A tryptophan near the start of the chain marks out this site on scytalidopepsin B, a fungal protease from Scytalidium lignicola. It sits on a strand, in a surface made mostly of loops with many acidic and polar residues. A 65-residue minibinder was mutated against this site, with a script choosing each mutation and applying it to the current lead, the best design so far. All structures and binding outcomes here were computed by a model, and none was measured at the bench.

Target sequence: TVESNWGGAILIGSDFDTVSATANVPSASGGSSAAGTAWVGIDGDTCQTAILQTGFDWYGDGTYDAWYEWYPEVSDDFSGITISEGDSIQMSVTATSDTSGSATLENLTTGQKVSKSFSNESSGSLCRTNAEFIIEDFEECNSNGSDCEFVPFASFSPAVEFTDCSVTSDGESVSLDDAQITQVIINNQDVTDCSVSGTTVSCSYV

Starting binder: EAFRLEPLFVSEYGYLHLRLEISADADPALAEALRELVRENGDIYRVMKAPDGNIVYFFRIRLDR

A model of the two together, with the target as the first chain:
Amino acid sequence: TVESNWGGAILIGSDFDTVSATANVPSASGGSSAAGTAWVGIDGDTCQTAILQTGFDWYGDGTYDAWYEWYPEVSDDFSGITISEGDSIQMSVTATSDTSGSATLENLTTGQKVSKSFSNESSGSLCRTNAEFIIEDFEECNSNGSDCEFVPFASFSPAVEFTDCSVTSDGESVSLDDAQITQVIINNQDVTDCSVSGTTVSCSYV
Amino acid sequence: EAFRLEPLFVSEYGYLHLRLEISADADPALAEALRELVRENGDIYRVMKAPDGNIVYFFRIRLDR
Repeated sequence: TVESNWGGAILIGSDFDTVSATANVPSASGGSSAAGTAWVGIDGDTCQTAILQTGFDWYGDGTYDAWYEWYPEVSDDFSGITISEGDSIQMSVTATSDTSGSATLENLTTGQKVSKSFSNESSGSLCRTNAEFIIEDFEECNSNGSDCEFVPFASFSPAVEFTDCSVTSDGESVSLDDAQITQVIINNQDVTDCSVSGTTVSCSYV
Repeated sequence: EAFRLEPLFVSEYGYLHLRLEISADADPALAEALRELVRENGDIYRVMKAPDGNIVYFFRIRLDR
């Protein structure tokens, strides 16, 4: 069973504005149903009412998606950006209020950049008390939004490193020194080894 | 206390979101029965291991089922 579906680093605080990082796109294996994702976000840990997040998925058949989400609304794919193994992807979310903000992805390898703005979000409001850099074993549901299961978690290589991690709160930079580190745990075993050093969050598949 | 169940919010899509925390010290049979109950009645979307070793399930149930 999945005992923990998030791996990475989480900051708990207040008034978070912007969370950004650059990550490498790994190769993944395990077949077309196996997957994982890397993303940056605001809320979703101690605040469950919304998550503003953006990132990219890898699948065990060598395919990738780029996406944004204002949870609990359904996520959507970015068009206009291609994700390939070995690319460097800059990911950023900004909250401008509890109900407004933006998500931006830039493929630094290809030069493609896409962005989504959110305003007057009524599905859920941010608390702006969590900031995070996450590898996730995400869920997939059937077409009516029921019967959801965590995907088989894909092995991936090399380690995914979130570099140049930046968090601001009320316009001021926030250190990762106090970040809580979490691992994906499946069948009572860590399947990620995530750690923080300076402004880098590094997660390997183990 | 062996477990704690608390409602969180109701989404615009008609789901009640809930948090179930199960004590690391709970009877294993009770823990498994609670996990099965959550899987049978709802969709789990987040699982975490708390610093004290407790397992926390976040799940949602459709109110119109």

In the starting model, the binder's third strand ran along the site. Its V47 paired backbone to backbone with target N5, and its R46 lay against that tryptophan, W6.

## E to D at position 12

The predicted consequence of E to D at position 12 was stronger binding. In this binder loop, glutamate had hydrogen bonded to target S122 and rested against both S122 and S123. Aspartate, with the same charge and one carbon fewer, kept only the contact with S123. The contacts did not explain the gain, but this mutant became the current lead.

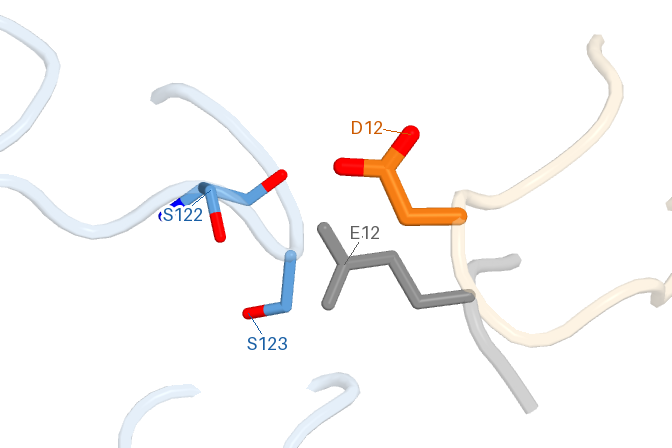
E to D at position 12 beside target S122 and S123, with the old side chain gray, the new one orange and target residues blue. Throughout, dashed lines are the polar contacts of just the one model drawn; some don't hold up in repeat predictions, and the text doesn't count them.

## S to D at position 11

Against the current lead, S to D at position 11 likely lost on predicted binding. Serine, on the binder's first strand, had made no lasting contact with the target, whereas aspartate leaned on target P72. A proline ring offers no hydrogen bond to a carboxylate, so the charge may have been poorly accommodated. Serine stayed.

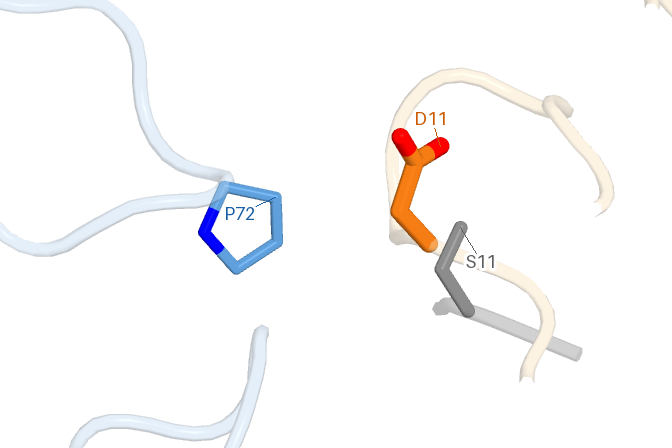
S to D at position 11, with target P72.

## I to L at position 55

Under I to L at position 55, modelled affinity held steady. Isoleucine on the binder's fourth strand had only grazed target E3, and leucine settled against it more fully. These equally sized hydrophobic side chains seemed interchangeable here, and the lead kept isoleucine.

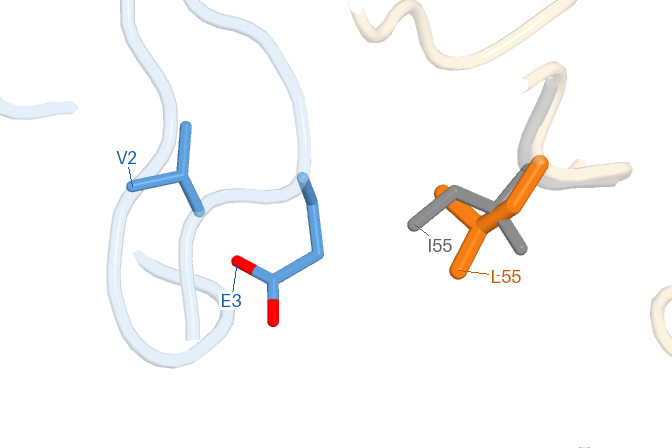
I to L at position 55, with target V2 and E3.

## F to L at position 58

The computed verdict on F to L at position 58 was probably detrimental. Both side chains reached target Q48 from the fourth strand. Elsewhere, binder Y13 gained a hydrogen bond to target E73, but binder R60 lost its salt bridge to target E139. Binder D43 also came close to the like charge of E139 and lost a hydrogen bond to the backbone of target C148. The larger ring may have helped hold these neighbours in place, and it was retained.

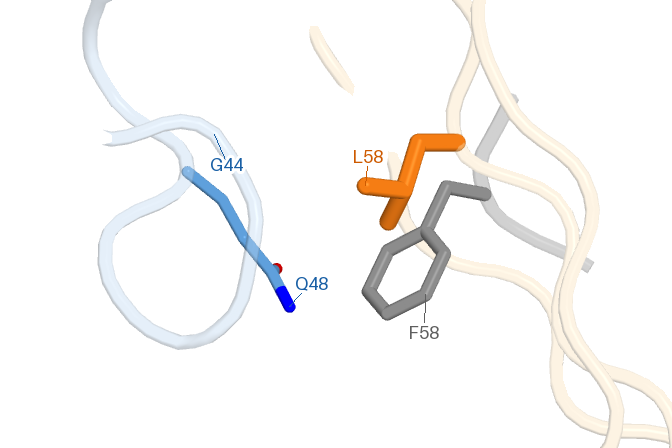
F to L at position 58, with target G44 and Q48.

## R to W at position 46

R to W at position 46 resulted in weaker predicted binding. On the third strand, arginine had touched target W6, hydrogen bonded to the backbone of G44 and formed a salt bridge with D45. Tryptophan lay against all three but made neither polar interaction, and the bridge from binder R60 to target E139 disappeared too. Bulk was apparently a poor substitute for polar contacts, and the mutant was dropped.

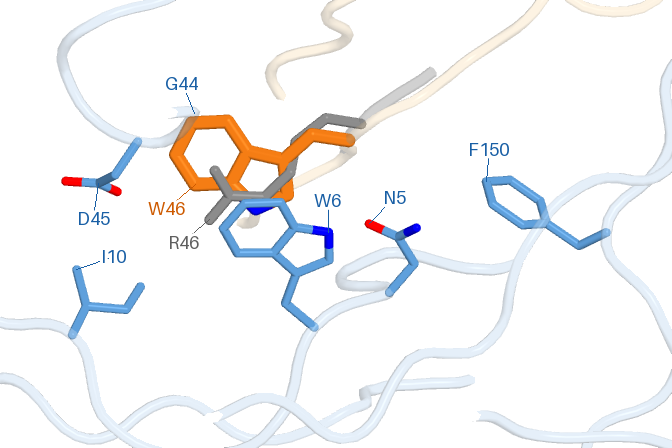
R to W at position 46, with target residues including W6, G44 and D45.

## R to Q at position 46

Set against the current lead, R to Q at position 46 was a likely winner on modelled binding. Glutamine preserved the contact with target W6 and the hydrogen bond to G44, while exchanging the D45 salt bridge for a hydrogen bond to target Q48. Binder M48 now rested on target D45. A shorter, neutral amide that can both donate and accept hydrogen bonds may have fitted this spot better. The mutation joined D12 in the lead.

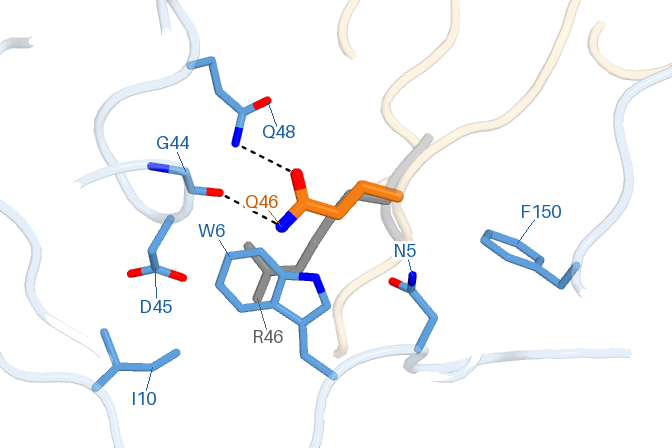
R to Q at position 46, with target residues including W6, G44, D45 and Q48.

## I to E at position 55

With I to E at position 55, expected affinity went down. Isoleucine had been lying against target E3, but glutamate found no stable partner, plausibly because the two negative charges repelled each other. The salt bridge between binder R39 and target E149 also went, as did the contact of binder M48 with target D45. The lead was unchanged.

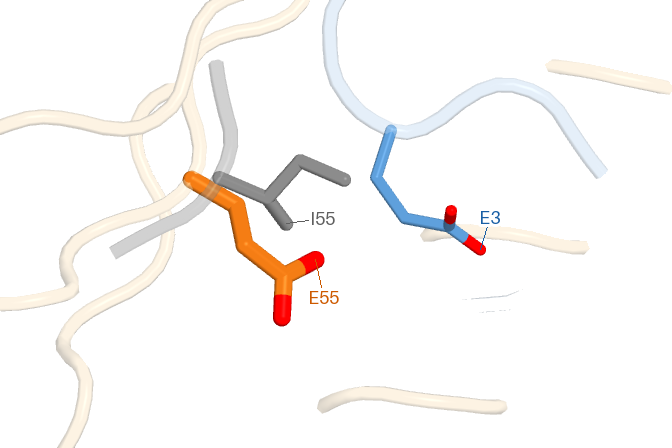
I to E at position 55, with target E3.

## D to R at position 12

The model judged D to R at position 12 inconsequential. In the current lead, aspartate only brushed target S122 and S123. Arginine sat against S123 and formed a salt bridge with target E73. Farther off, binder K49 gained a backbone hydrogen bond with target E3, while binder M48 left target D45. Gains and losses may have cancelled, and D12 remained.

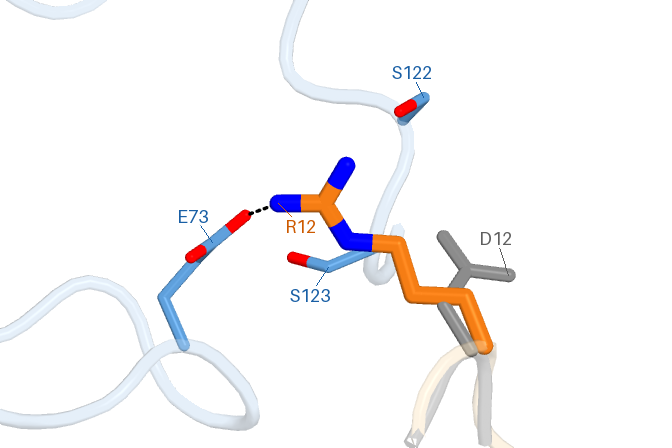
D to R at position 12, with target E73, S122 and S123.

## M to I at position 48

The computed effect of M to I at position 48 was weakened binding. Methionine had extended from the third strand onto target D45, whereas isoleucine merely skimmed D45 and E3. The bridge from binder R39 to target E149 was among the other losses. Isoleucine branches close to the backbone and probably lacked the reach of flexible methionine, which was kept.

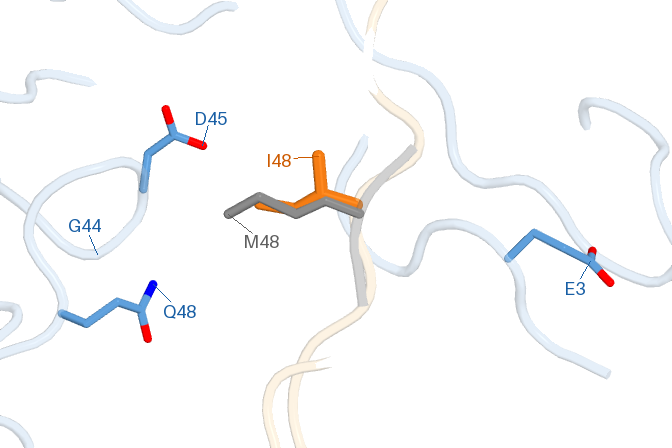
M to I at position 48, with target E3, G44, D45 and Q48.

## V to Q at position 47

Compared with the current lead, V to Q at position 47 lost heavily on predicted binding. Valine had nestled among target V2, E3, S4, N5 and F150, with its backbone hydrogen bonded to N5. With glutamine, the model could not place the binder reliably, so no new contacts could be read. A compact, strand-favoring hydrophobic residue may have supported the backbone pairing in a way the longer polar one could not. Valine stayed.

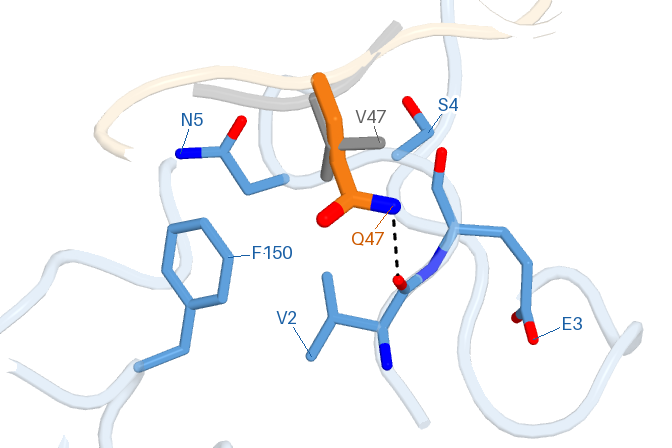
V to Q at position 47, with target V2, E3, S4, N5 and F150.

## Q to G at position 46

Under Q to G at position 46, predicted affinity fell sharply. Glutamine had engaged target W6, G44 and Q48, and without it the binder's position became uncertain. Glycine removes the side chain and makes a strand more flexible, and either effect could have been responsible. The lead kept Q46.

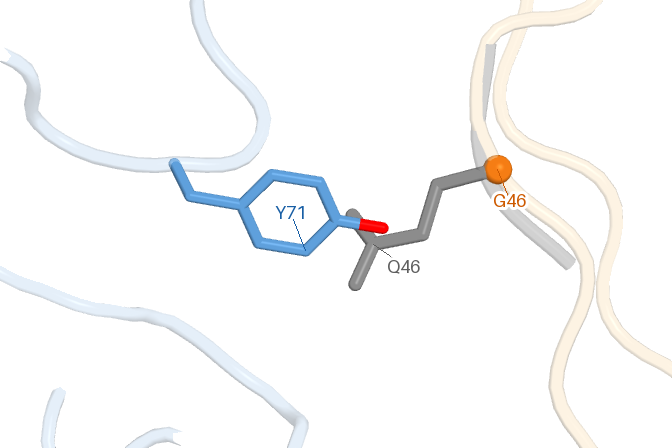
Q to G at position 46, with the old binder overlaid on the new pose and target Y71 drawn.

## Y to H at position 45

For Y to H at position 45, the computed verdict was slightly beneficial. Both rings lay against target Y71 from the third strand, and binder D12 regained its contact with target S123. The smaller ring may have eased the fit, though the contacts offered little explanation. This mutant became the current lead.

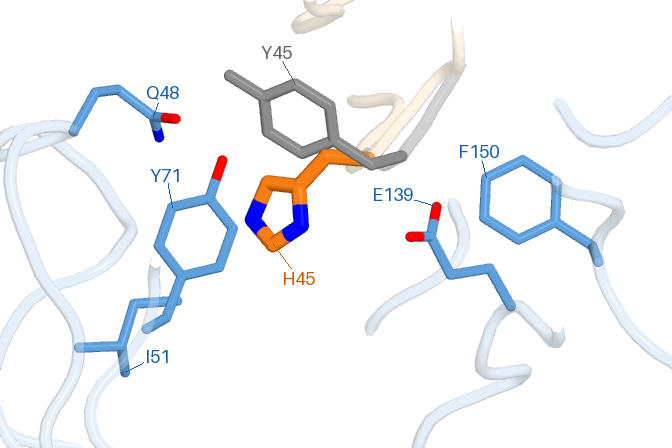
Y to H at position 45, with target Q48, I51, Y71, E139 and F150.

## H to L at position 17

H to L at position 17 had the predicted effect of preserving binding. On the second strand, histidine's hydrogen bond to target Y71 gave way to leucine's packing against target T49 and P72. Binder S11 gained a hydrogen bond to the backbone of target S123, while binder D43 lost its bonds to the backbones of target D147 and C148. The exchange looked roughly even, and H17 was retained.

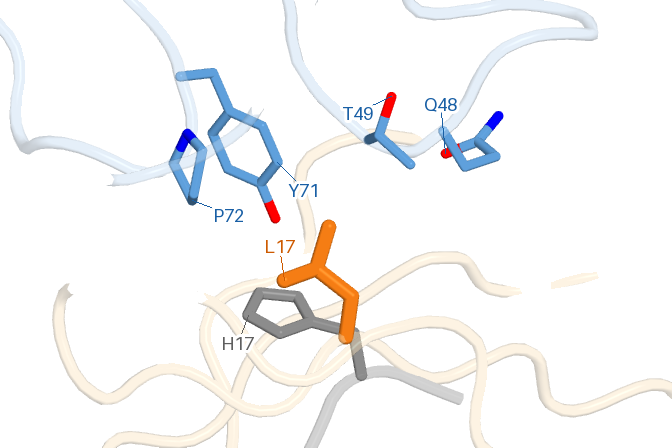
H to L at position 17, with target Q48, T49, Y71 and P72.

## Q to Y at position 46

Against the current lead, Q to Y at position 46 likely tied on modelled binding. Tyrosine still touched target W6, and it replaced glutamine's hydrogen bonds to target G44 and Q48 with one to D45. Tryptophan, tried in an earlier lead, had made no hydrogen bond, which suggested that a ring was acceptable here if it also found a polar partner. Glutamine remained.

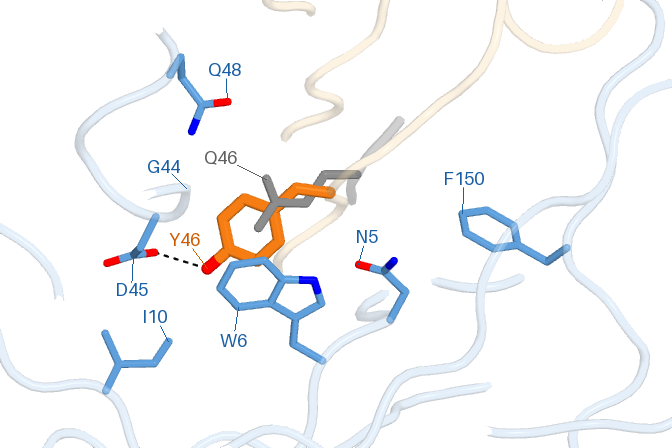
Q to Y at position 46, with target residues including W6, G44, D45 and Q48.

## The resulting design

The best design carried E to D at position 12, Y to H at position 45 and R to Q at position 46. Its predicted binding was far better than that of the starting binder, with moderate confidence in the modelled interface.

Final binder: EAFRLEPLFVSDYGYLHLRLEISADADPALAEALRELVRENGDIHQVMKAPDGNIVYFFRIRLDR

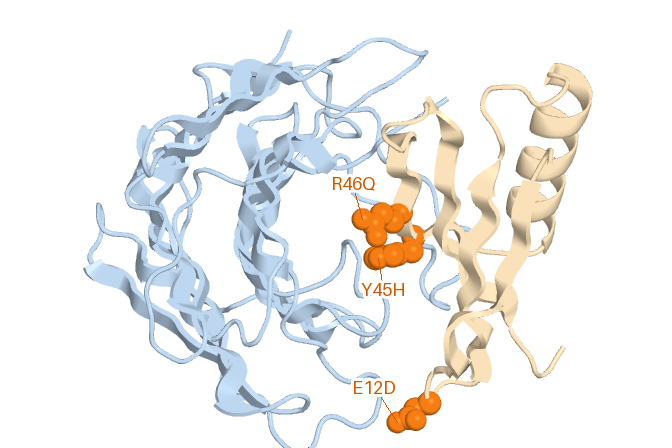
The whole final complex, with the target pale blue, the binder pale orange and side chains that differ from the start as orange spheres.

The predictions favored an interface carried by the binder's third strand. That meant compact valine at 47, paired with target N5, and flexible methionine at 48, reaching target D45. Position 46 did best with an uncharged side chain that touched target W6 and hydrogen bonded nearby, as glutamine and tyrosine did. At 45, histidine had a slight edge over tyrosine against target Y71.

Around that strand, the predictions favored a hydrophobic residue at binder position 55 and probably phenylalanine at 58. Position 12 preferred aspartate to glutamate but accepted arginine, and position 17 took histidine or leucine. The substitutions to avoid most were glycine at 46 and glutamine at 47, followed by tryptophan at 46, isoleucine at 48, and acidic residues at 11 or 55.